Design review of a minibinder against a RelE/ParE family toxin

A phenylalanine on one of the target's helices marked the site, with a glutamate nearby and a largely hydrophobic strand running alongside. The target was a RelE/ParE family toxin from a type II toxin-antitoxin system of Chitinophagaceae, and the binder was a helical miniprotein of 91 residues. All structures and outcomes were computed, and none was measured by experiment.

Target sequence: MTYIIVYVTTAEKELSKLPENEFIKIQNAINSLSENPFPPGHIKLEGAKEKLYRIRKGNYRIIYSVQKNIITITILKIGHRKDVYRP

Starting binder: MSEIERFFNKYEKELERLAKTADLKELLIFANRVKTDAVNLVAPRMSYKVYRILKEFLDFIIARLKDKERFVREFREALRRVKRKLVEVLE

The predicted pose of the binder on its target:
Amino acid sequence: MTYIIVYVTTAEKELSKLPENEFIKIQNAINSLSENPFPPGHIKLEGAKEKLYRIRKGNYRIIYSVQKNIITITILKIGHRKDVYRP
Amino acid sequence: MSEIERFFNKYEKELERLAKTADLKELLIFANRVKTDAVNLVAPRMSYKVYRILKEFLDFIIARLKDKERFVREFREALRRVKRKLVEVLE
Repeated sequence: MTYIIVYVTTAEKELSKLPENEFIKIQNAINSLSENPFPPGHIKLEGAKEKLYRIRKGNYRIIYSVQKNIITITILKIGHRKDVYRP
Repeated sequence: MSEIERFFNKYEKELERLAKTADLKELLIFANRVKTDAVNLVAPRMSYKVYRILKEFLDFIIARLKDKERFVREFREALRRVKRKLVEVLE
């Protein structure tokens, strides 16, 4: 079962700001989640009201949620490791 | 006109406007927005059949990163096809 990947407005904006070479790499890493939402190196983020997960690609961190009932992964944040906690 | 028809007609018009000026990266961002909004539109009525219709749409677009003119042509066709199929299933 392949998950549908969607983006909240914030993550869409962050993706659009990436340099083209990073955009391609990050897009590919995100698209791979559709086949496996929990790849090697994912972590579950503790303390959130909802279940949140994180993966890394190079110097970028990608925060996402998984809704199994609608077979959807929502990309919540894309940030350089220095910028992940605040825009 | 149905909610589904209005949704897809709106984004087809926006695609034609963007196709005049947008580069491939901007078109991909637009496509991601349309996918997100389409999932949100049908989420209350999601079924395996609706999922299959959306999967065809999403897989097609993700694979088409190389050529702006081909991307625009194929995304237009996908919007029309998904619209028709969703109307048939949900209405």

In the starting model, the binder's second helix ran from the target's F23 and E12 to strand residues I4, V6 and Y7, while its third helix lay against the target's N-terminal residues, I71 and N31. Each step edited the best design so far, called the parent.

Step 1 made Y51W in the third helix, where the tyrosine touched the target's M1, I4 and I71 and hydrogen bonded to the backbone of T2. Predicted binding after Y51W was weaker, and the edit was dropped. The variant could not be placed reliably on the target, so it was only an inference that the wider indole fitted this space poorly.

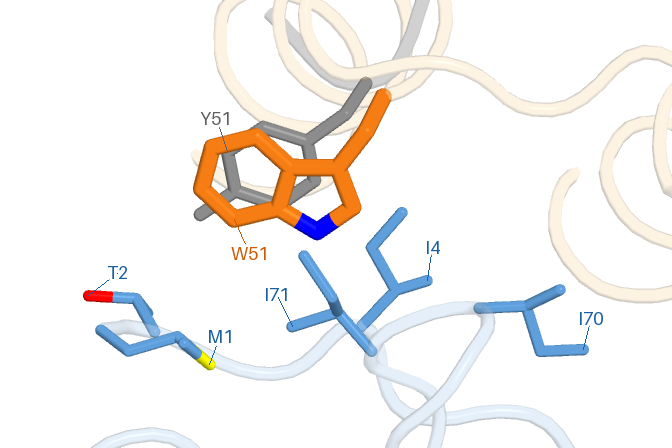
Binder edit Y51W, with the old side chain in gray, the new one in orange, and target residues M1, T2, I4, I70 and I71 in blue. These views use one predicted model apiece and draw its polar contacts as dashes; the discussion ignores those that don't recur across predictions.

Step 2 made L58F, replacing a third-helix leucine that rested on the target's I4. Against the target, the L58F form was predicted to perform about on a par with the parent, which was retained. The phenylalanine found no lasting contact, suggesting that the leucine's contact with I4 had contributed little.

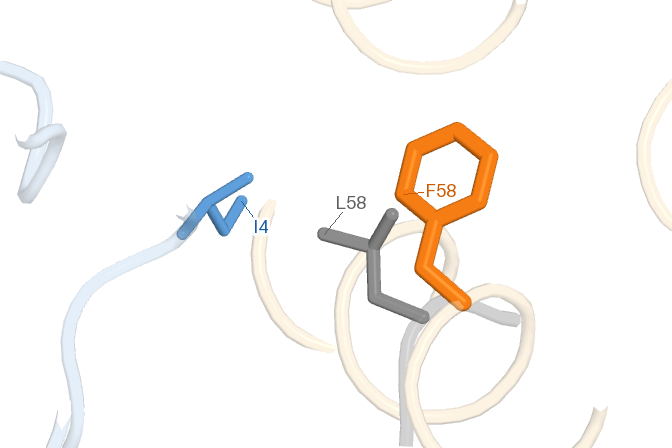
Binder edit L58F beside the target's I4.

Step 3 combined Y48R with L58F, at third-helix positions that touched the target's M1 and I4, respectively. When the binder carried both, its predicted affinity fell, and the pair was discarded. No dependable model of the complex emerged. Since L58F alone had been roughly neutral, the likelier cause was the exchange of an aromatic ring for a charged side chain beside M1.

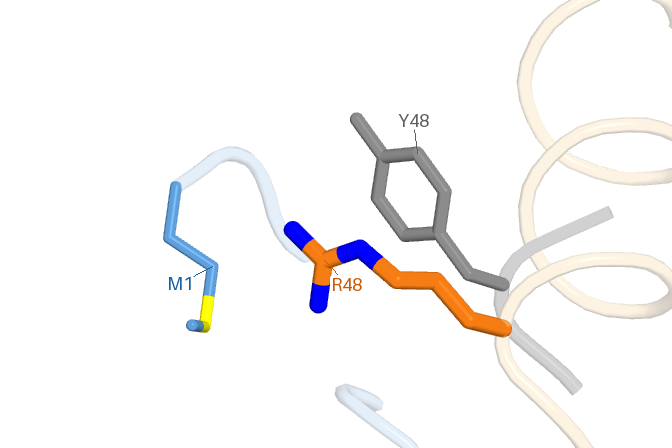
Binder edit Y48R beside the target's M1.

Step 4 made K25L and R33S in the second helix. K25 lay against the target's S16 and F23 and hydrogen bonded to the backbone of S16 and L18, while R33 formed a salt bridge with the target's E12. Next to the parent, the variant was predicted to bind worse, and it was set aside. Its placement was uncertain. A leucine side chain cannot donate hydrogen bonds and serine cannot form a salt bridge, so either edit could have been responsible.

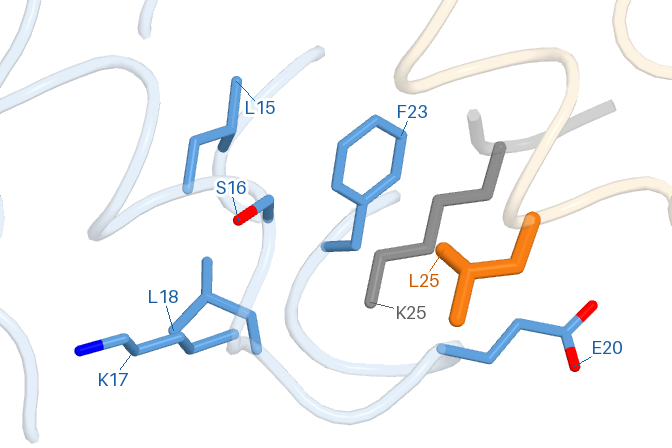
Binder edit K25L among target residues including S16, L18 and F23.

Step 5 paired Y51A with K55Y in the third helix. Y51 contacted the target's M1, T2, I4 and I71, and K55 leaned on T2. The variant was modelled as binding more strongly than the parent, and it became the new parent. The binder shifted, and although A51 had no stable partner, Y55 lay against the target's I4 and I5 and hydrogen bonded to the I5 backbone. Binder R52 gained contacts with I4 and the T2 backbone, and Y48 reached I70, while I29 left the target's E12 and L54 left I4. Moving the aromatic ring one helical turn may have given better access to the strand, but neither edit was tested alone.

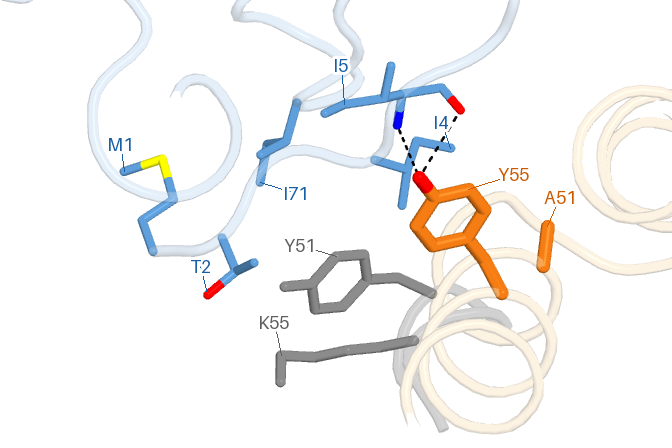
Binder edits Y51A and K55Y with target residues M1, T2, I4, I5 and I71.

Step 6 made R52E and Y55W. R52 touched the target's I4 and I71 and bonded to the backbone of T2, I70 and I71, while Y55 engaged I4 and I5. Computed binding after these edits was about the same, so the parent stayed. In a shifted complex, E52 made no consistent contact, but W55 rested on T2 and bonded to its backbone. Binder M46 picked up I70, and Y48 moved from I70 to M1 and I71. These new contacts may have offset the lost ones.

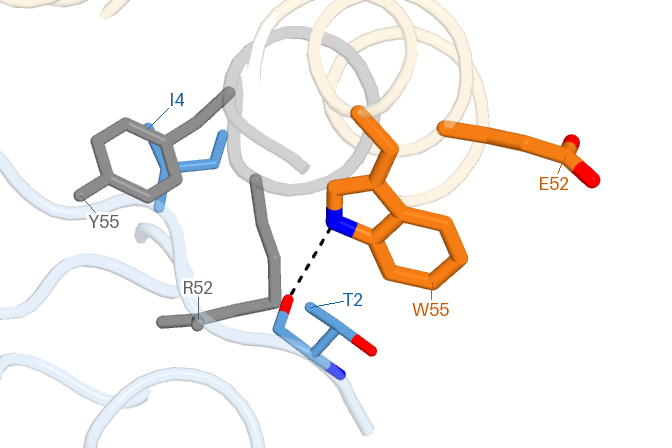
Binder edits R52E and Y55W near target residues T2 and I4, with the old binder laid onto the new pose.

Step 7 made N32E and T36I in the second helix. N32 touched the target's Y7 and hydrogen bonded to Q27, while T36 sat on V6 and bonded to the Y7 backbone. This form was predicted to perform far worse than the parent and was rejected. It had no well-defined position on the target. Isoleucine lacks threonine's hydroxyl, and glutamate replaced a neutral amide with a longer, charged group, so both hydrogen bonds may have suffered.

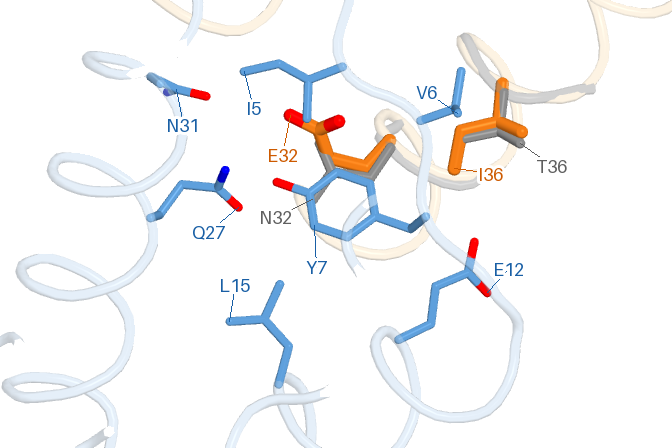
Binder edits N32E and T36I near target residues including V6, Y7 and Q27, with the variant laid onto the earlier design's pose.

Step 8 made T36M alone, changing the threonine that met the target's V6 and the Y7 backbone. With methionine there, the binder's expected affinity fell steeply, and the parent was kept. No reliable complex was obtained. Editing this position was thus enough for a large loss, plausibly because a long nonpolar side chain could not stand in for a short hydrogen-bonding one.

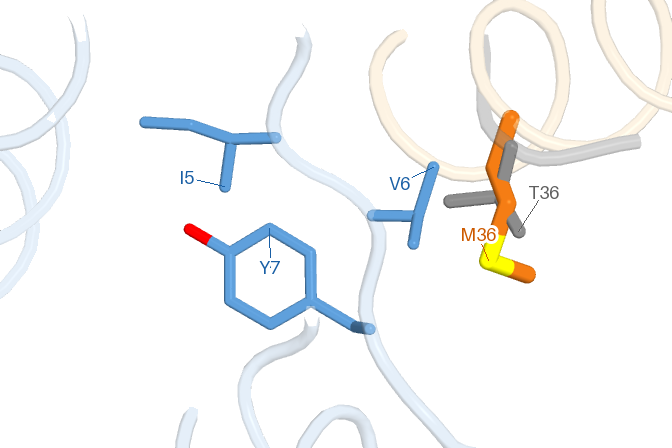
Binder edit T36M beside target residues I5, V6 and Y7.

Step 9 made S47T and Y55M. S47 lay in a binder loop without a regular target partner, whereas Y55 touched the target's I4 and I5 and bonded to the I5 backbone. Next to the parent, the variant was predicted to bind about equally well, and it was not adopted. T47 only grazed I71, and M55 lay along T2, Y3 and I4. As the binder shifted, R52 lost I4 and the T2 backbone, M46 replaced Y48 on I70, I29 regained E12, and K35 bonded to the I5 backbone. That bond may have compensated for the one tyrosine had supplied.

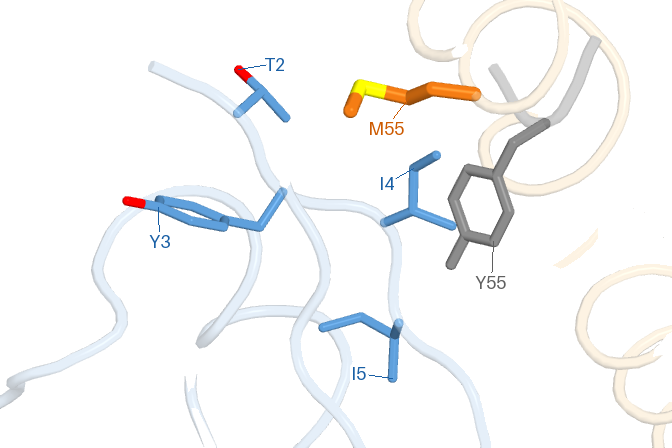
Binder edit Y55M with target residues T2, Y3, I4 and I5.

Step 10 made V39I at a second-helix valine that touched the target's I4. The variant was computed to bind less strongly than the parent, so valine remained. Isoleucine still touched I4, and the contacts did not explain the loss. There may simply have been little room for an extra carbon.

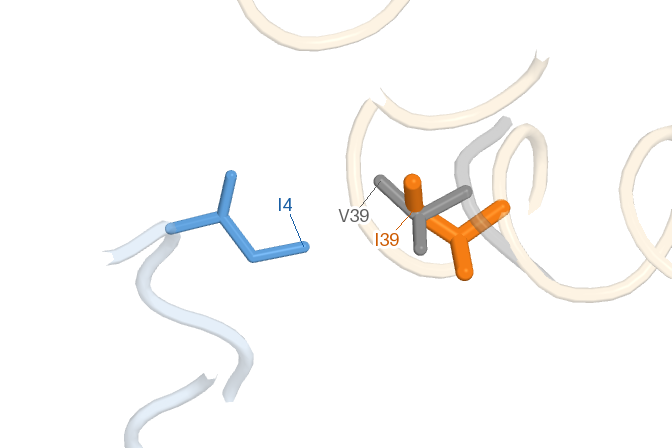
Binder edit V39I beside the target's I4.

Step 11 made T36W, again at the threonine that rested on the target's V6 and bonded to the Y7 backbone. Predicted binding after T36W was far weaker, and the edit was dropped. The variant could not be positioned with any certainty. Like isoleucine and methionine, tryptophan added bulk and removed the hydroxyl, and these steps could not tell which change mattered more.

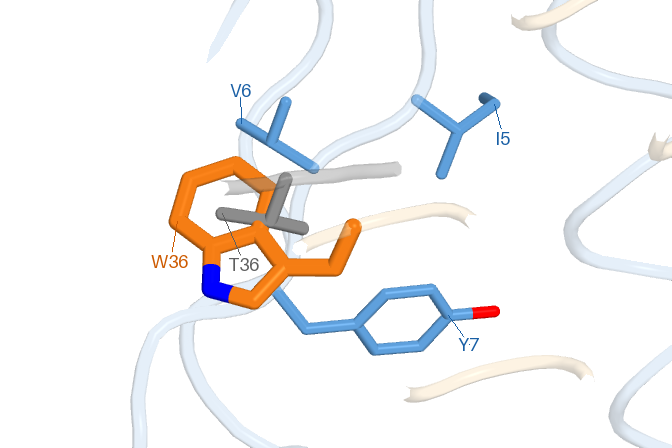
Binder edit T36W beside target residues I5, V6 and Y7.

Step 12 made K35Q at a second-helix lysine that had no persistent target contact in the parent. Against the target, the K35Q form was predicted to perform far better, and it became the parent. Q35 lay against the target's I4 and hydrogen bonded to the I5 backbone. The binder shifted, bringing M46 onto I70, A51 onto I71 and L54 onto I4. It gave up the contact of Y48 with I70, the bond from R52 to T2, and the close packing of R33 on E12, though that salt bridge survived. A neutral amide, able both to donate and to accept hydrogen bonds, probably suited the strand backbone and its hydrophobic neighbours better than a charged amine.

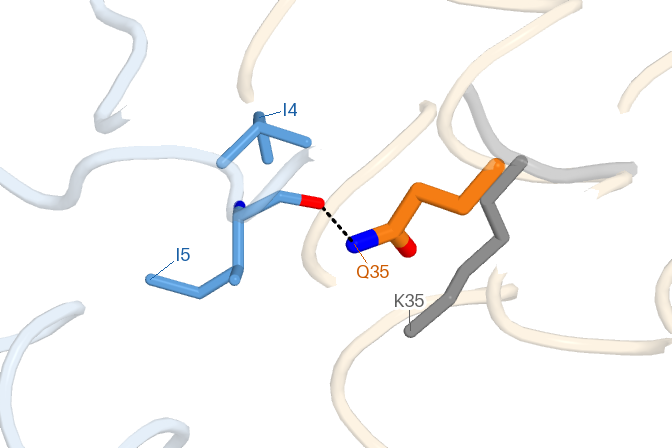
Binder edit K35Q with target residues I4 and I5.

Step 13 made Q35N, shortening the side chain that touched the target's I4 and bonded to the I5 backbone. When the binder carried asparagine, its predicted affinity fell sharply, so glutamine stayed. N35 kept the backbone bond but lost I4. Elsewhere, binder N32 lost its bond to Q27, while R33 settled against E12 and M46 reached I4. An amide alone was apparently insufficient, and glutamine's extra carbon may have provided both packing and suitable spacing from the strand.

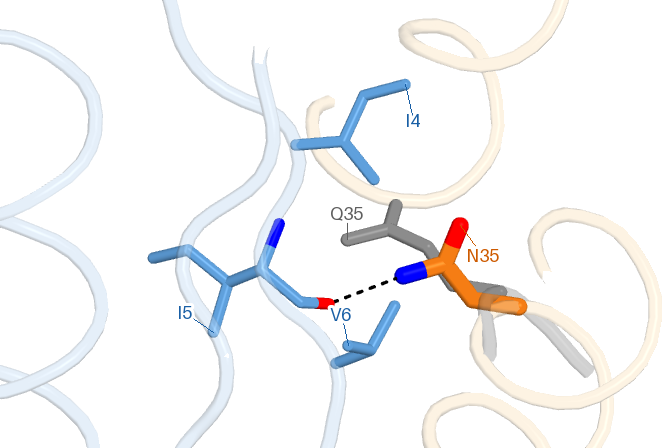
Binder edit Q35N with target residues I4, I5 and V6.

Step 14 made D59Q in the third helix, where the aspartate only brushed the target's I5 and S34. Next to the parent, the D59Q variant was predicted to bind better, and it was carried forward. Q59 lay against I5 and S34 and hydrogen bonded to both the I5 backbone and N31. The longer, uncharged side chain seemed to span a gap that aspartate could not, engaging the target's strand and helix together.

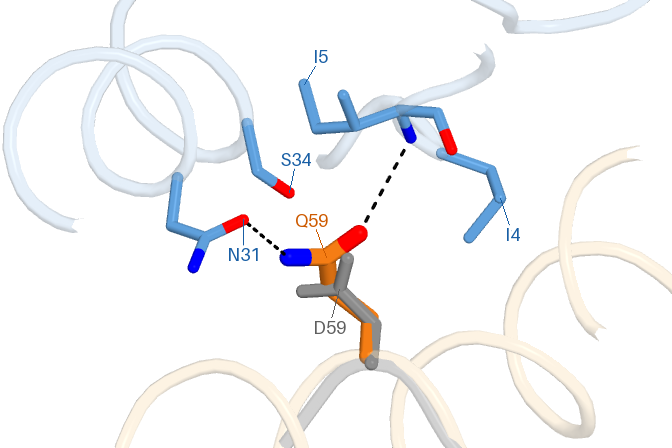
Binder edit D59Q with target residues I4, I5, N31 and S34.

Step 15 made L28Y and R33K in the second helix. L28 rested on the target's F23, and R33 formed the salt bridge with E12. The variant was modelled as binding far less strongly than the parent and was discarded. Y28 still touched F23, but K33 scarcely reached E12. Loss of the salt bridge was a plausible cause, although a poor fit of the larger tyrosine could not be excluded.

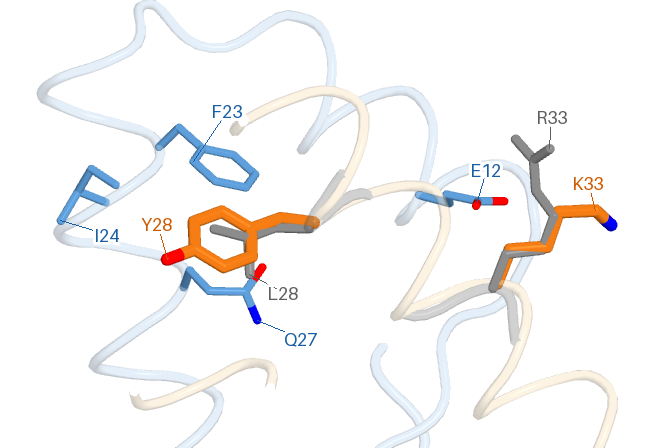
Binder edits L28Y and R33K with target residues E12, F23, I24 and Q27.

Step 16 made A63M in the third helix and K66R in the following loop. A63 touched the target's N31, and K66 hydrogen bonded to N28. Computed binding after the pair was essentially unchanged, and the parent stood. Both new residues kept the same partners, although binder I29 lost contact with E12. This part of the interface appeared to accept larger side chains without gaining from them.

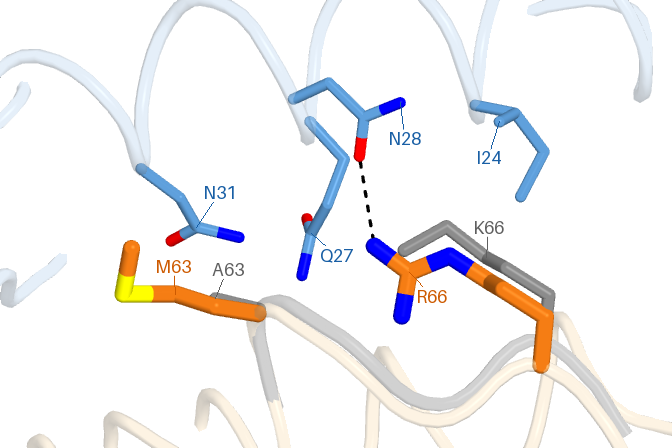
Binder edits A63M and K66R with target residues I24, Q27, N28 and N31.

Step 17 made Q35F, replacing the glutamine that met the target's I4 and the I5 backbone. The Q35F form was predicted to perform far worse than the parent and was rejected. No trustworthy arrangement of the complex was found. Phenylalanine could not supply the side-chain hydrogen bond, and its rigid ring may also have crowded the strand.

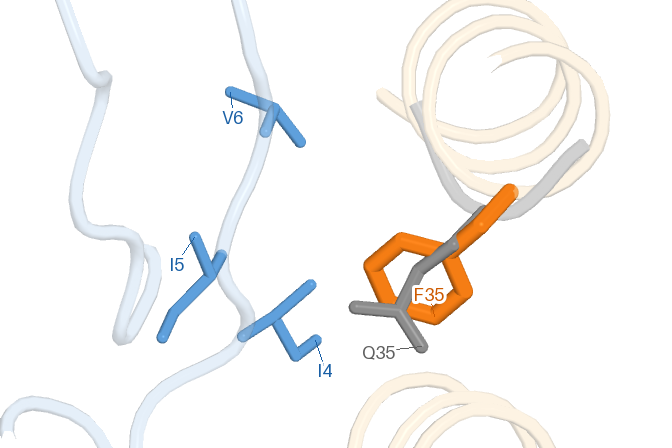
Binder edit Q35F with target residues I4, I5 and V6.

The best design was the one from step 14, carrying K35Q, Y51A, K55Y and D59Q. It was predicted to bind far better than the starting binder, and its interface was modelled with confidence.

Final binder: MSEIERFFNKYEKELERLAKTADLKELLIFANRVQTDAVNLVAPRMSYKVARILYEFLQFIIARLKDKERFVREFREALRRVKRKLVEVLE

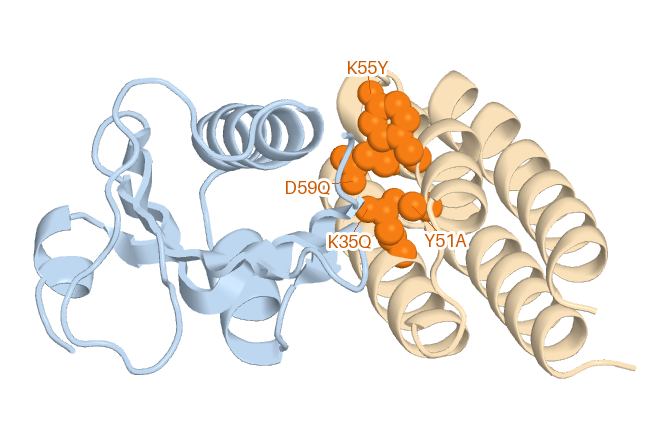
The whole final complex, with the target in pale blue, the binder in pale orange, and side chains that differ from the start as orange spheres.

Above all, the predictions favored polar side chains that reached the backbone of the target's strand while lying against its hydrophobic residues. On the binder, that meant glutamine at 35 and 59, both bonded to the target's I5, and threonine at 36, bonded to Y7. Toward the target's F23, Q27 and E12, they favored keeping binder K25, N32 and R33 for hydrogen bonds and the salt bridge, with aliphatic L28 and I29 on the phenylalanine. That evidence was less direct, since I29 was never edited and the others changed only in pairs.

The third helix was more tolerant. Alanine at 51 with tyrosine at 55 was favored as a pair, with Y55 ending up against the target's T2 and I4 and bonded to the target's E35, but variants with tryptophan or methionine at 55 did about as well as their parent. The predictions disfavored tryptophan at 51 and probably arginine at 48. In the second helix they disfavored isoleucine in place of valine at 39, and weighed heavily against L28Y with R33K, a shorter amide or a phenyl ring at 35, and larger nonpolar side chains at 36.